Substitutions in a nanobody against a PAAR domain protein

The surface this nanobody covers on its target, a PAAR domain-containing protein from Burkholderiaceae, is made of short strands and the loops around them. Nonpolar side chains lie there among basic residues and a histidine. All structures here are computed, and every effect on binding is a prediction drawn from them, not a measurement.

Target: MRRFYLKVGDKSSTGGTIIGAIPSCIHHGTPLTFLGAQVVCSACGSTGRIVPKGPRWPDNMMGKEAALDGDLCACNCYPHPVMLASQSTMSQRFESHHLTDRASLATALR

Starting nanobody: QVQLVESGGGLVQAGGSLRLSCAASRSDFRMAWVGWYRQAPGKQRELVADILNPVDILYADSVKGRFTIARDNAKNTAYLQMNSLKPEDTAVYYCNAVSSREGYERLWGQGTQVTVSS

Predicted structure:
């Protein structure tokens, strides 16, 4: 399984738009975003933040933690919308056993 | 099985205070990325406050200056201090969190009722 990095301008499943950037971390001309970055959610009229969901490897960029497709927008929508990547060239890769052994993966992340 | 448990709700008069707590049912679930939400009858669930780390805190405009979110990592507990309560704060309050050691699965608590009488 692969999880693709999120960038400024990427959408949530309800059409929310990521506005938070790591200006110095550029992928094909567009800054990467990060966990905790703001998302303007037009569906519920609130501004949410990207929060983590699911497996990830550590990837600290300028003091920010990488955000990946499948992370959530913690806005007023219930359930929280899913963040969607616009690109498929930069990703984290997971084997099937990583997805079923969450305690081992969590330990590796720390 | 791990559950998030809210406590500290109850009935209070307008202008009063309550302190909500959110804790995991097992100590090996190390809570992170904690948010407090509320839902009044017939209304949409709304974010009240979240705390991503000690310097990255968000409050809804309706509670700024009245509510304070905090974490005690040693106790693995999150708090919502609610001051100057108003009848419109009446709702079921829920906490939501992940464990960074549990593959980042997000959990919701079952909720605690807060009722503010005028």
């Amino acid at each position: 399984m692969r999880r693709f990095y999120l960038k400024v301008g990427d959408k949530s499943s309800t059409g929310g738009t990521i506005i938070g950037a790591i200006p110095s971390c550029i992928h094909h001309g567009t800054p990467l975003t990060f966990l905790g970055a703001q998302v303007v959610c037009s569906a519920c009229g609130s501004t949410g933040r990207i929060v983590p969901k699911g497996p990830r490897w550590p990837d600290n960029m300028m003091g920010k933690e990488a955000a990946l497709d499948g992370d959530l927008c913690a806005c007023n929508c219930y359930p929280h919308p899913v963040m969607l990547a616009s690109q498929s060239t930069m990703s984290q890769r997971f084997e099937s056993h990583h997805l079923t052994d969450r305690a081992s993966l969590a330990t590796a992340l720390r | 099985q791990v559950q998030l448990v809210e406590s500290g709700g109850g009935l209070v008069q307008a202008g009063g205070s309550l302190r909500l707590s959110c804790a995991a049912s097992r100590s090996d679930f190390r809570m992170a990325w904690v948010g407090w939400y509320r839902q009044a009858p017939g209304k949409q669930r709304e974010l009240v406050a979240d705390i991503l780390n000690p310097v990255d805190i968000l409050y809804a405009d309706s509670v700024k200056g009245r509510f304070t979110i905090a974490r005690d990592n040693a106790k693995n507990t999150a708090y919502l201090q609610m001051n100057s309560l108003k009848p419109e704060d009446t709702a079921v309050y829920y906490c939501n969190a992940v464990s960074s050691r549990e593959g980042y699965e997000r959990l919701w608590g079952q909720g605690t009722q807060v009722t503010v009488s005028s």

Numbering runs sequentially along each chain and follows no antibody scheme. At the start, the nanobody's CDR2 surrounds target Arg49, CDR3 lies along the target loop from Pro52 to Arg56, and CDR1 residue Trp33 sits by target Val51. Framework residues meet target Asn76, Tyr78 and His80. Each mutant is built on the running best and compared with it, and substitutions always refer to the nanobody.

The first mutant, p.Arg101His, changes a CDR3 arginine that only grazes target Arg102. It ranks worse and is set aside. No reliable pose emerges, and so marginal a contact does not explain the drop.

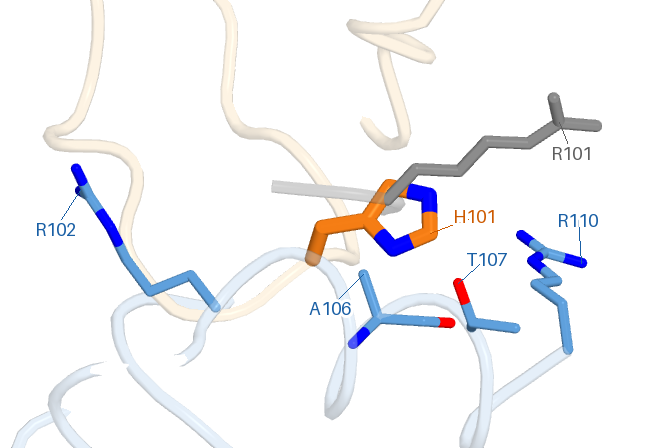
The p.Arg101His substitution is overlaid on the earlier pose near target Arg102 and Arg110, with the old side chain gray, the new one orange and the target blue. These views use one predicted model apiece and draw its polar contacts as dashes; the discussion ignores those that don't recur across predictions.

In p.Leu52Asp/p.Arg101Ser, the same arginine changes along with a CDR2 leucine that rests against target Gly36 and Arg49. The pair scores far below the starting design, with no dependable pose. Putting a charge where leucine packed may be costly, but the change at 101 could contribute too.

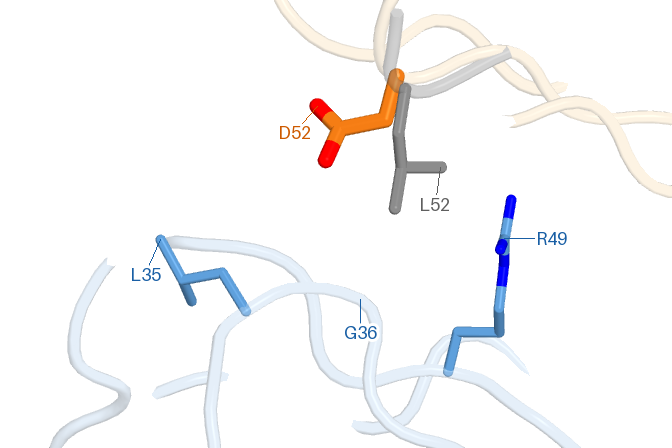
Here p.Leu52Asp is overlaid on the earlier pose beside target Leu35, Gly36 and Arg49.

Next, p.Arg106Asn replaces a CDR3 arginine that lies against target Val51 and hydrogen-bonds to the Pro52 backbone. This mutant is predicted to bind far more tightly and becomes the running best. Asn106 contacts target Leu72, and the pose shifts. Nanobody Trp33 trades target Leu35 and Pro52 for Ala74 and His80, Tyr37 gains a hydrogen bond to the target Cys75 backbone, and Tyr104 loses its backbone bond to target Gly54. Removing a long, positive side chain near target Lys53 plausibly lets the nanobody settle better.

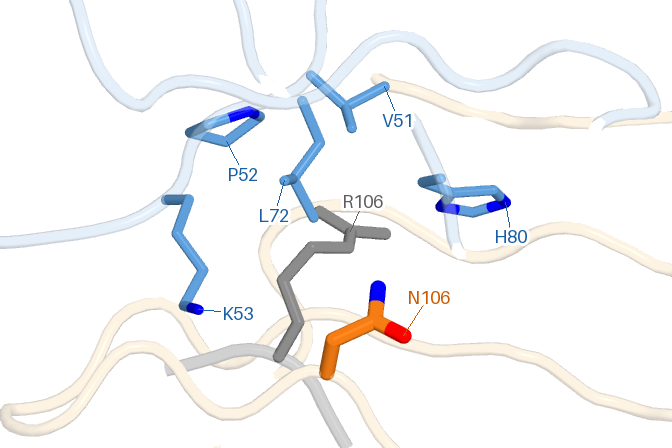
The p.Arg106Asn site is shown with target Val51, Pro52, Lys53, Leu72 and His80.

The mutant p.Ile57Pro/p.Tyr104His alters a CDR2 isoleucine at the edge of target Arg49 and a CDR3 tyrosine lying over target Lys53, Gly54 and Pro55. It ranks about level and is not kept. Pro57 stays peripheral, His104 makes no lasting contact, and nanobody Asp56 loses its salt bridge to Arg49. Why these losses cost so little is unclear.

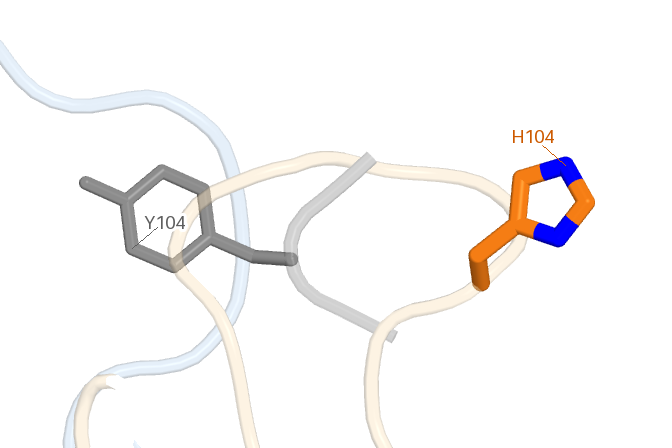
The p.Tyr104His substitution appears with no target residue close enough to draw.

With p.Asp50Lys, a CDR2 aspartate that forms a salt bridge to target Arg49 reverses its charge. Predicted binding is far weaker, and the model finds no convincing pose. Lysine probably repels the arginine that aspartate attracted.

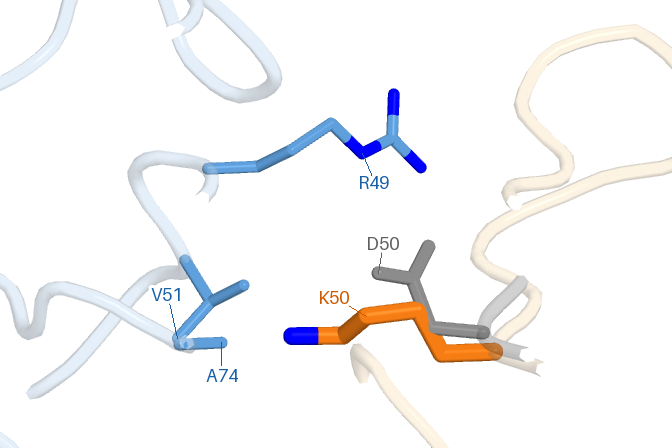
Overlaid on the earlier pose, p.Asp50Lys lies near target Arg49, Val51 and Ala74.

The substitution p.Gly103Glu adds a side chain at a CDR3 position with no stable target contact. It is expected to make little difference and is left behind. Glu103 finds no steady partner either, so its charge apparently goes unused.

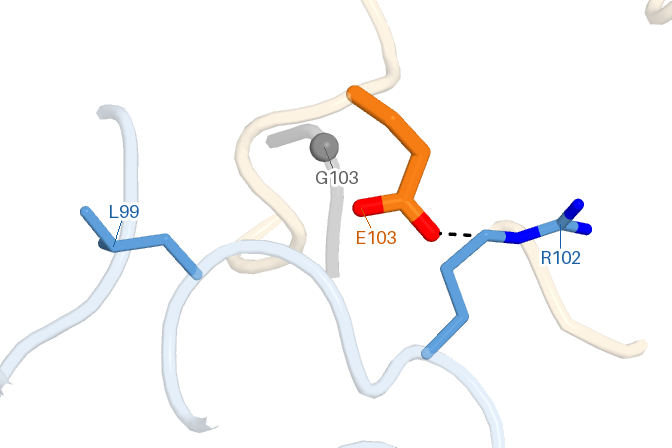
The p.Gly103Glu site is drawn with target Leu99 and Arg102.

In p.Asp50Ser, the aspartate paired with target Arg49 becomes small and neutral. The mutant scores below the running best. Ser50 has no consistent contact, nanobody Asp56 also loses its salt bridge, and Trp33 leaves target His80, although Arg101 now meets target Arg102. Together with the lysine result, this suggests that losing the negative charge hurts and reversing it hurts more.

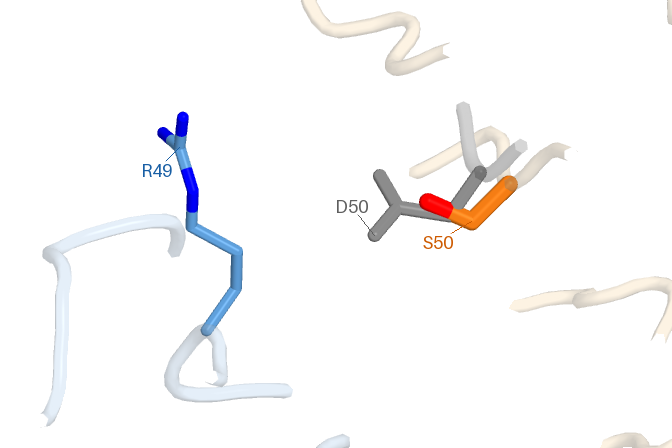
The p.Asp50Ser substitution faces target Arg49.

The mutant p.Gly103Ser/p.Tyr104His changes the free glycine and the neighboring tyrosine that covers target Lys53 to Pro55. It ranks far worse and yields no trustworthy pose. His104 was tolerated alongside Pro57, and position 103 accepted glutamate, so the combination may be at fault, though no contacts are available to show how.

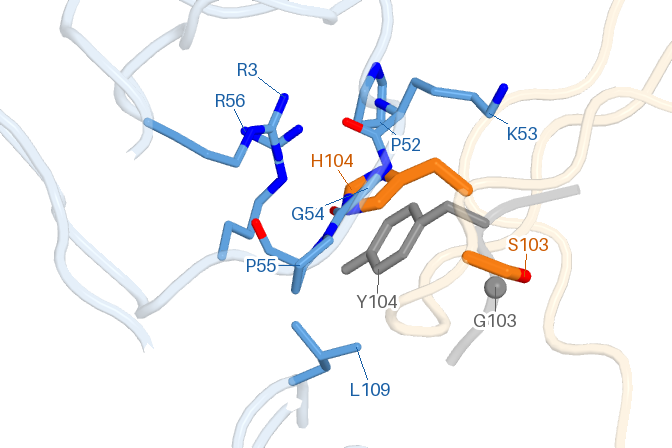
Overlaid on the earlier pose, p.Gly103Ser/p.Tyr104His sits by the target loop from Pro52 to Arg56.

Two acids change in p.Asp56Gly/p.Glu102Arg. CDR2 Asp56 holds target Arg49 through a salt bridge and a backbone hydrogen bond, while CDR3 Glu102 packs and pairs with target Arg102. The double change is expected to hurt greatly. Gly56 retains only the backbone bond, the new arginine merely brushes target Leu99, and the pose shifts, taking Trp33 off target His80. Lost charge pairing is a likely cause, but its cost cannot be divided between the sites.

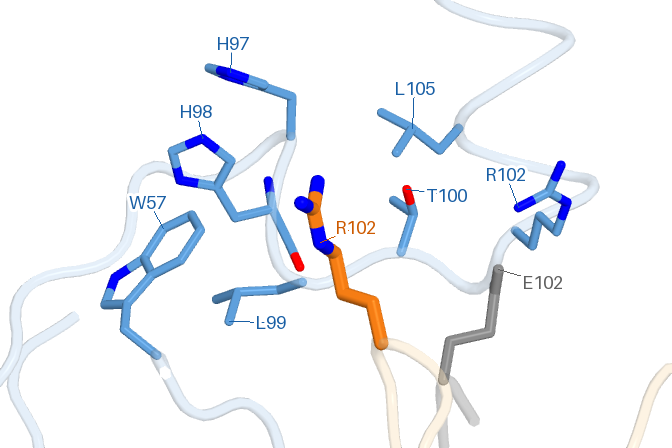
The p.Glu102Arg substitution is shown near target Leu99, Thr100 and Arg102.

On its own, p.Asp56Tyr puts an aromatic ring in place of the aspartate bonded to target Arg49. This mutant scores far below the running best, and its placement is uncertain. Tyrosine cannot form the salt bridge, and its bulk may also fit poorly.

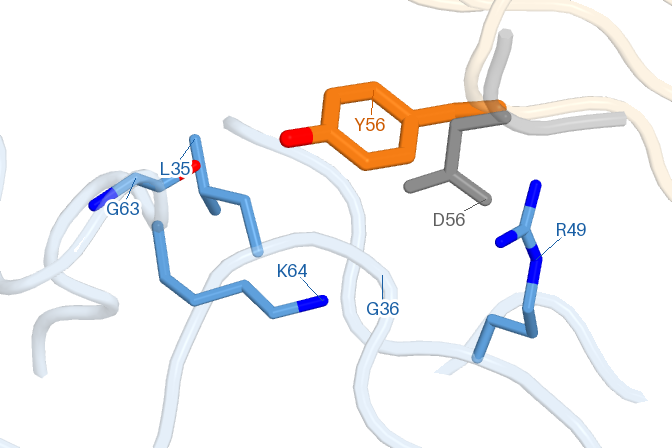
Here p.Asp56Tyr is overlaid on the earlier pose near target Leu35, Arg49 and Lys64.

In p.Leu52Phe/p.Asn106Tyr, rings replace the leucine, which now touches target Leu35 and Pro52, and the asparagine beside target Leu72. The mutant ranks better and takes over as the running best. Phe52 lies against target Gly36, Arg49 and Val51. Tyr106 spans target Lys53, Leu72 and His80 and hydrogen-bonds to the histidine. Nanobody Val98 reaches target Pro52, while Tyr37 and Gly103 bond to the backbones of target Ala74 and Gly54, respectively. Trp33 and Asn96 give up their contacts with His80. The larger side chains seem to fill the interface better, though neither can be credited alone.

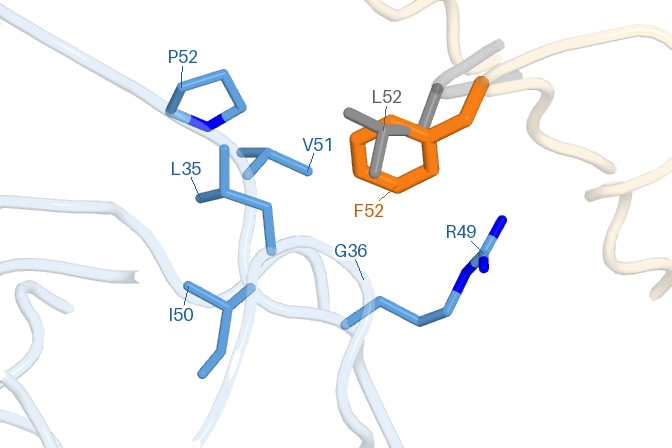
The p.Leu52Phe substitution is shown among target Leu35, Gly36, Arg49, Val51 and Pro52.

The pair p.Gly103Asn/p.Tyr106Phe changes the glycine now bonded to the target Gly54 backbone and removes the hydroxyl from the ring at target His80. Predicted binding is essentially unchanged, so the running best stands. Asn103 preserves the backbone bond and touches target Pro55, and Phe106 keeps the ring's packing while adding target Val51. Nanobody Tyr37 loses its bonds to Ala74 and His80, but Asn96 bonds to His80 again, perhaps compensating.

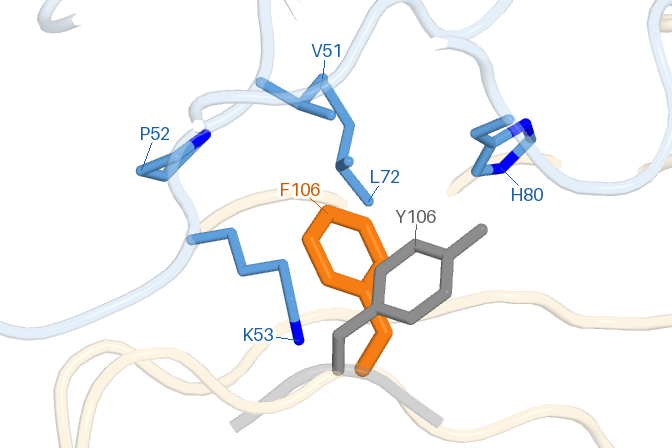
The p.Tyr106Phe site is drawn with target Val51, Lys53, Leu72 and His80.

In CDR2, p.Phe52Val/p.Leu58Ile replaces the ring over target Gly36, Arg49 and Val51 and a leucine that also leans on Arg49. The result ranks far worse. Both new residues touch only Arg49. Nanobody Trp33 moves from target Ala74 toward Leu35, Gly36 and Pro52, and Tyr37 loses its bond to target Cys75. Valine may leave a gap that draws the tryptophan out of place, although Ile58 could share the blame.

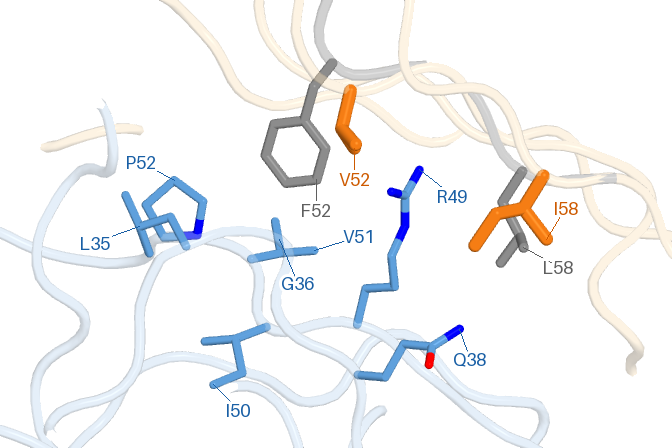
The p.Phe52Val/p.Leu58Ile pair is shown with target Leu35, Gly36, Arg49 and Val51.

The mutant p.Leu58Phe/p.Val98Leu enlarges the leucine on target Arg49 and the CDR3 valine on target Pro52. It is predicted to bind much more weakly. Phe58 still meets Arg49, but Leu98 only skims target Pro52 and Lys53. The bonds from nanobody Tyr37 to Ala74 and Gly103 to Gly54 disappear, and Tyr104 leaves Pro52. Extra bulk at either site may push the surfaces apart.

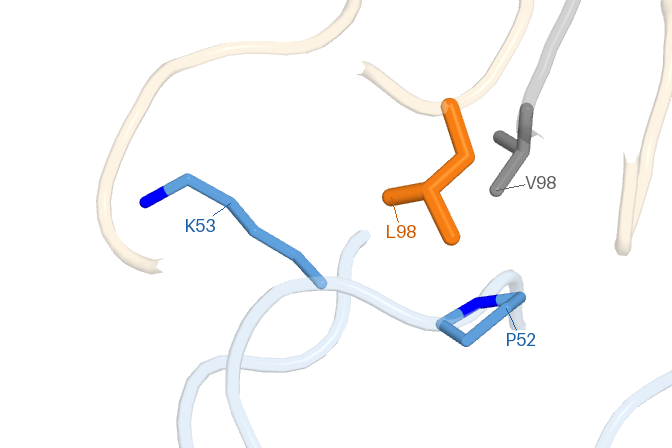
The p.Val98Leu substitution lies beside target Pro52 and Lys53.

In p.Phe52Val/p.Tyr104Trp, the ring over target Gly36, Arg49 and Val51 shrinks while the one on target Pro52, Lys53 and Arg56 grows. This scores far below the running best. Val52 reaches only Gly36. Trp104 extends to target Gly54 and Leu109 and bonds to the Gly54 backbone, yet the Gly103 bond there and the Tyr37 bond to Ala74 are lost. Both mutants carrying Val52 fall sharply, which points to lost packing at 52 without isolating it.

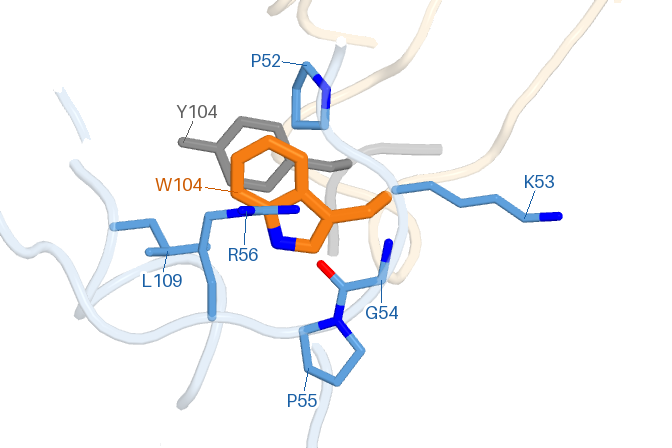
The p.Tyr104Trp site is shown with target Pro52 through Arg56 and Leu109.

The substitution p.Tyr106Pro replaces the ring that contacts target Lys53, Leu72 and His80. It ranks about the same and is not adopted. Pro106 still packs against Lys53 and Leu72. Nanobody Tyr37 loses its bonds to Ala74 and His80, and Gly103 its bond to Gly54, while Asn96 bonds to His80, Val98 meets Val51 and Glu102 meets Pro55. An aromatic ring thus appears optional at 106, where uncharged side chains of several shapes reach Leu72.

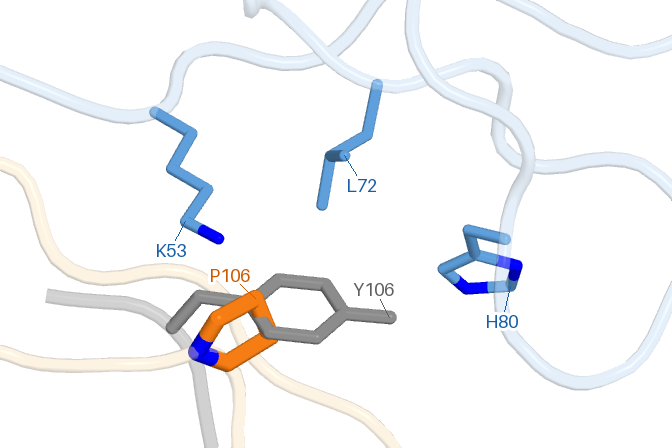
The p.Tyr106Pro substitution is drawn with target Lys53, Leu72 and His80.

In p.Glu102Pro/p.Gly103Asn, the glutamate, which in this pose has no steady partner, changes along with the glycine bonded to target Gly54. The pair is expected to help and is carried forward. Pro102 lightly touches target Gly54, Pro55 and Arg56, and Asn103 keeps the backbone bond. Tyr106 stops packing on target His80 but still hydrogen-bonds to it. The contacts explain little of the gain. A stiffer CDR3 is one possibility, though proline is never tested alone.

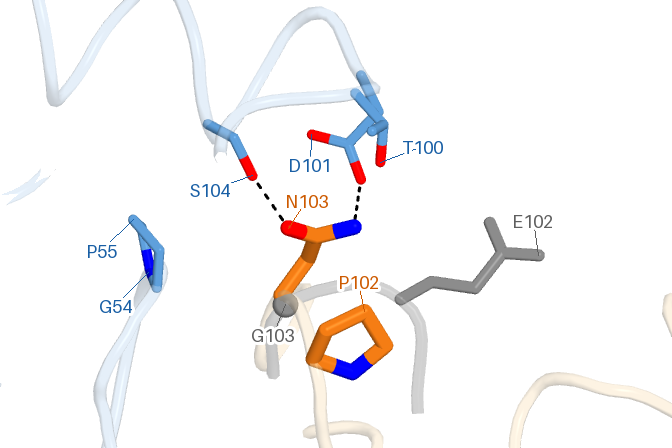
The p.Glu102Pro/p.Gly103Asn pair is shown near target Gly54, Pro55, Thr100 and Asp101.

That mutant is the best overall. It differs from the start by p.Leu52Phe/p.Glu102Pro/p.Gly103Asn/p.Arg106Tyr, ranks far better, and has a confidently modeled interface.

Final nanobody: QVQLVESGGGLVQAGGSLRLSCAASRSDFRMAWVGWYRQAPGKQRELVADIFNPVDILYADSVKGRFTIARDNAKNTAYLQMNSLKPEDTAVYYCNAVSSRPNYEYLWGQGTQVTVSS

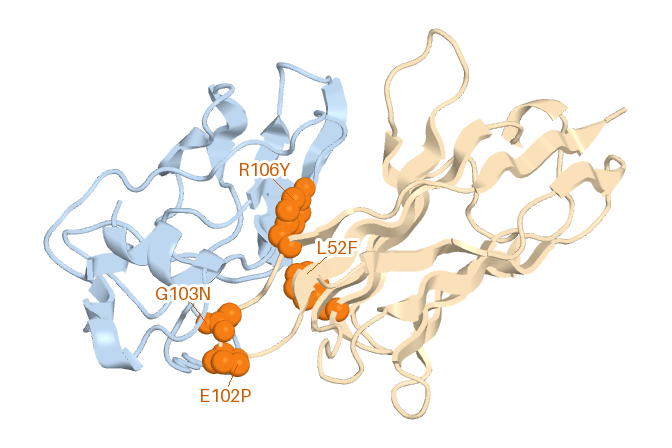
The final complex shows the target in pale blue, the nanobody in pale orange and the changed side chains as orange spheres.

Against this target, the predictions favor aspartates at nanobody positions 50 and 56 to pair with target Arg49, with Leu58 alongside and a large nonpolar residue such as Phe52 covering target Gly36 and Val51. At 106 they favor an uncharged side chain that reaches target Leu72, where tyrosine, phenylalanine and proline perform similarly. Along the target's Pro52 to Arg56 loop, the preferred arrangement is a compact Val98, Pro102 with Asn103, and Tyr104, with backbone bonds to target Gly54. Nanobody Trp33, Tyr37, Gln44, Arg45, Leu47 and Trp108 complete the interface, mostly on the target stretch from Ala74 to His80, but are never varied.

The predictions argue against arginine at 106, histidine at 101 and removing the negative charge at 50 or 56. On the weaker evidence of paired substitutions, they also disfavor a small or acidic residue at 52, added bulk at 58 and 98, and serine at 103 combined with histidine at 104.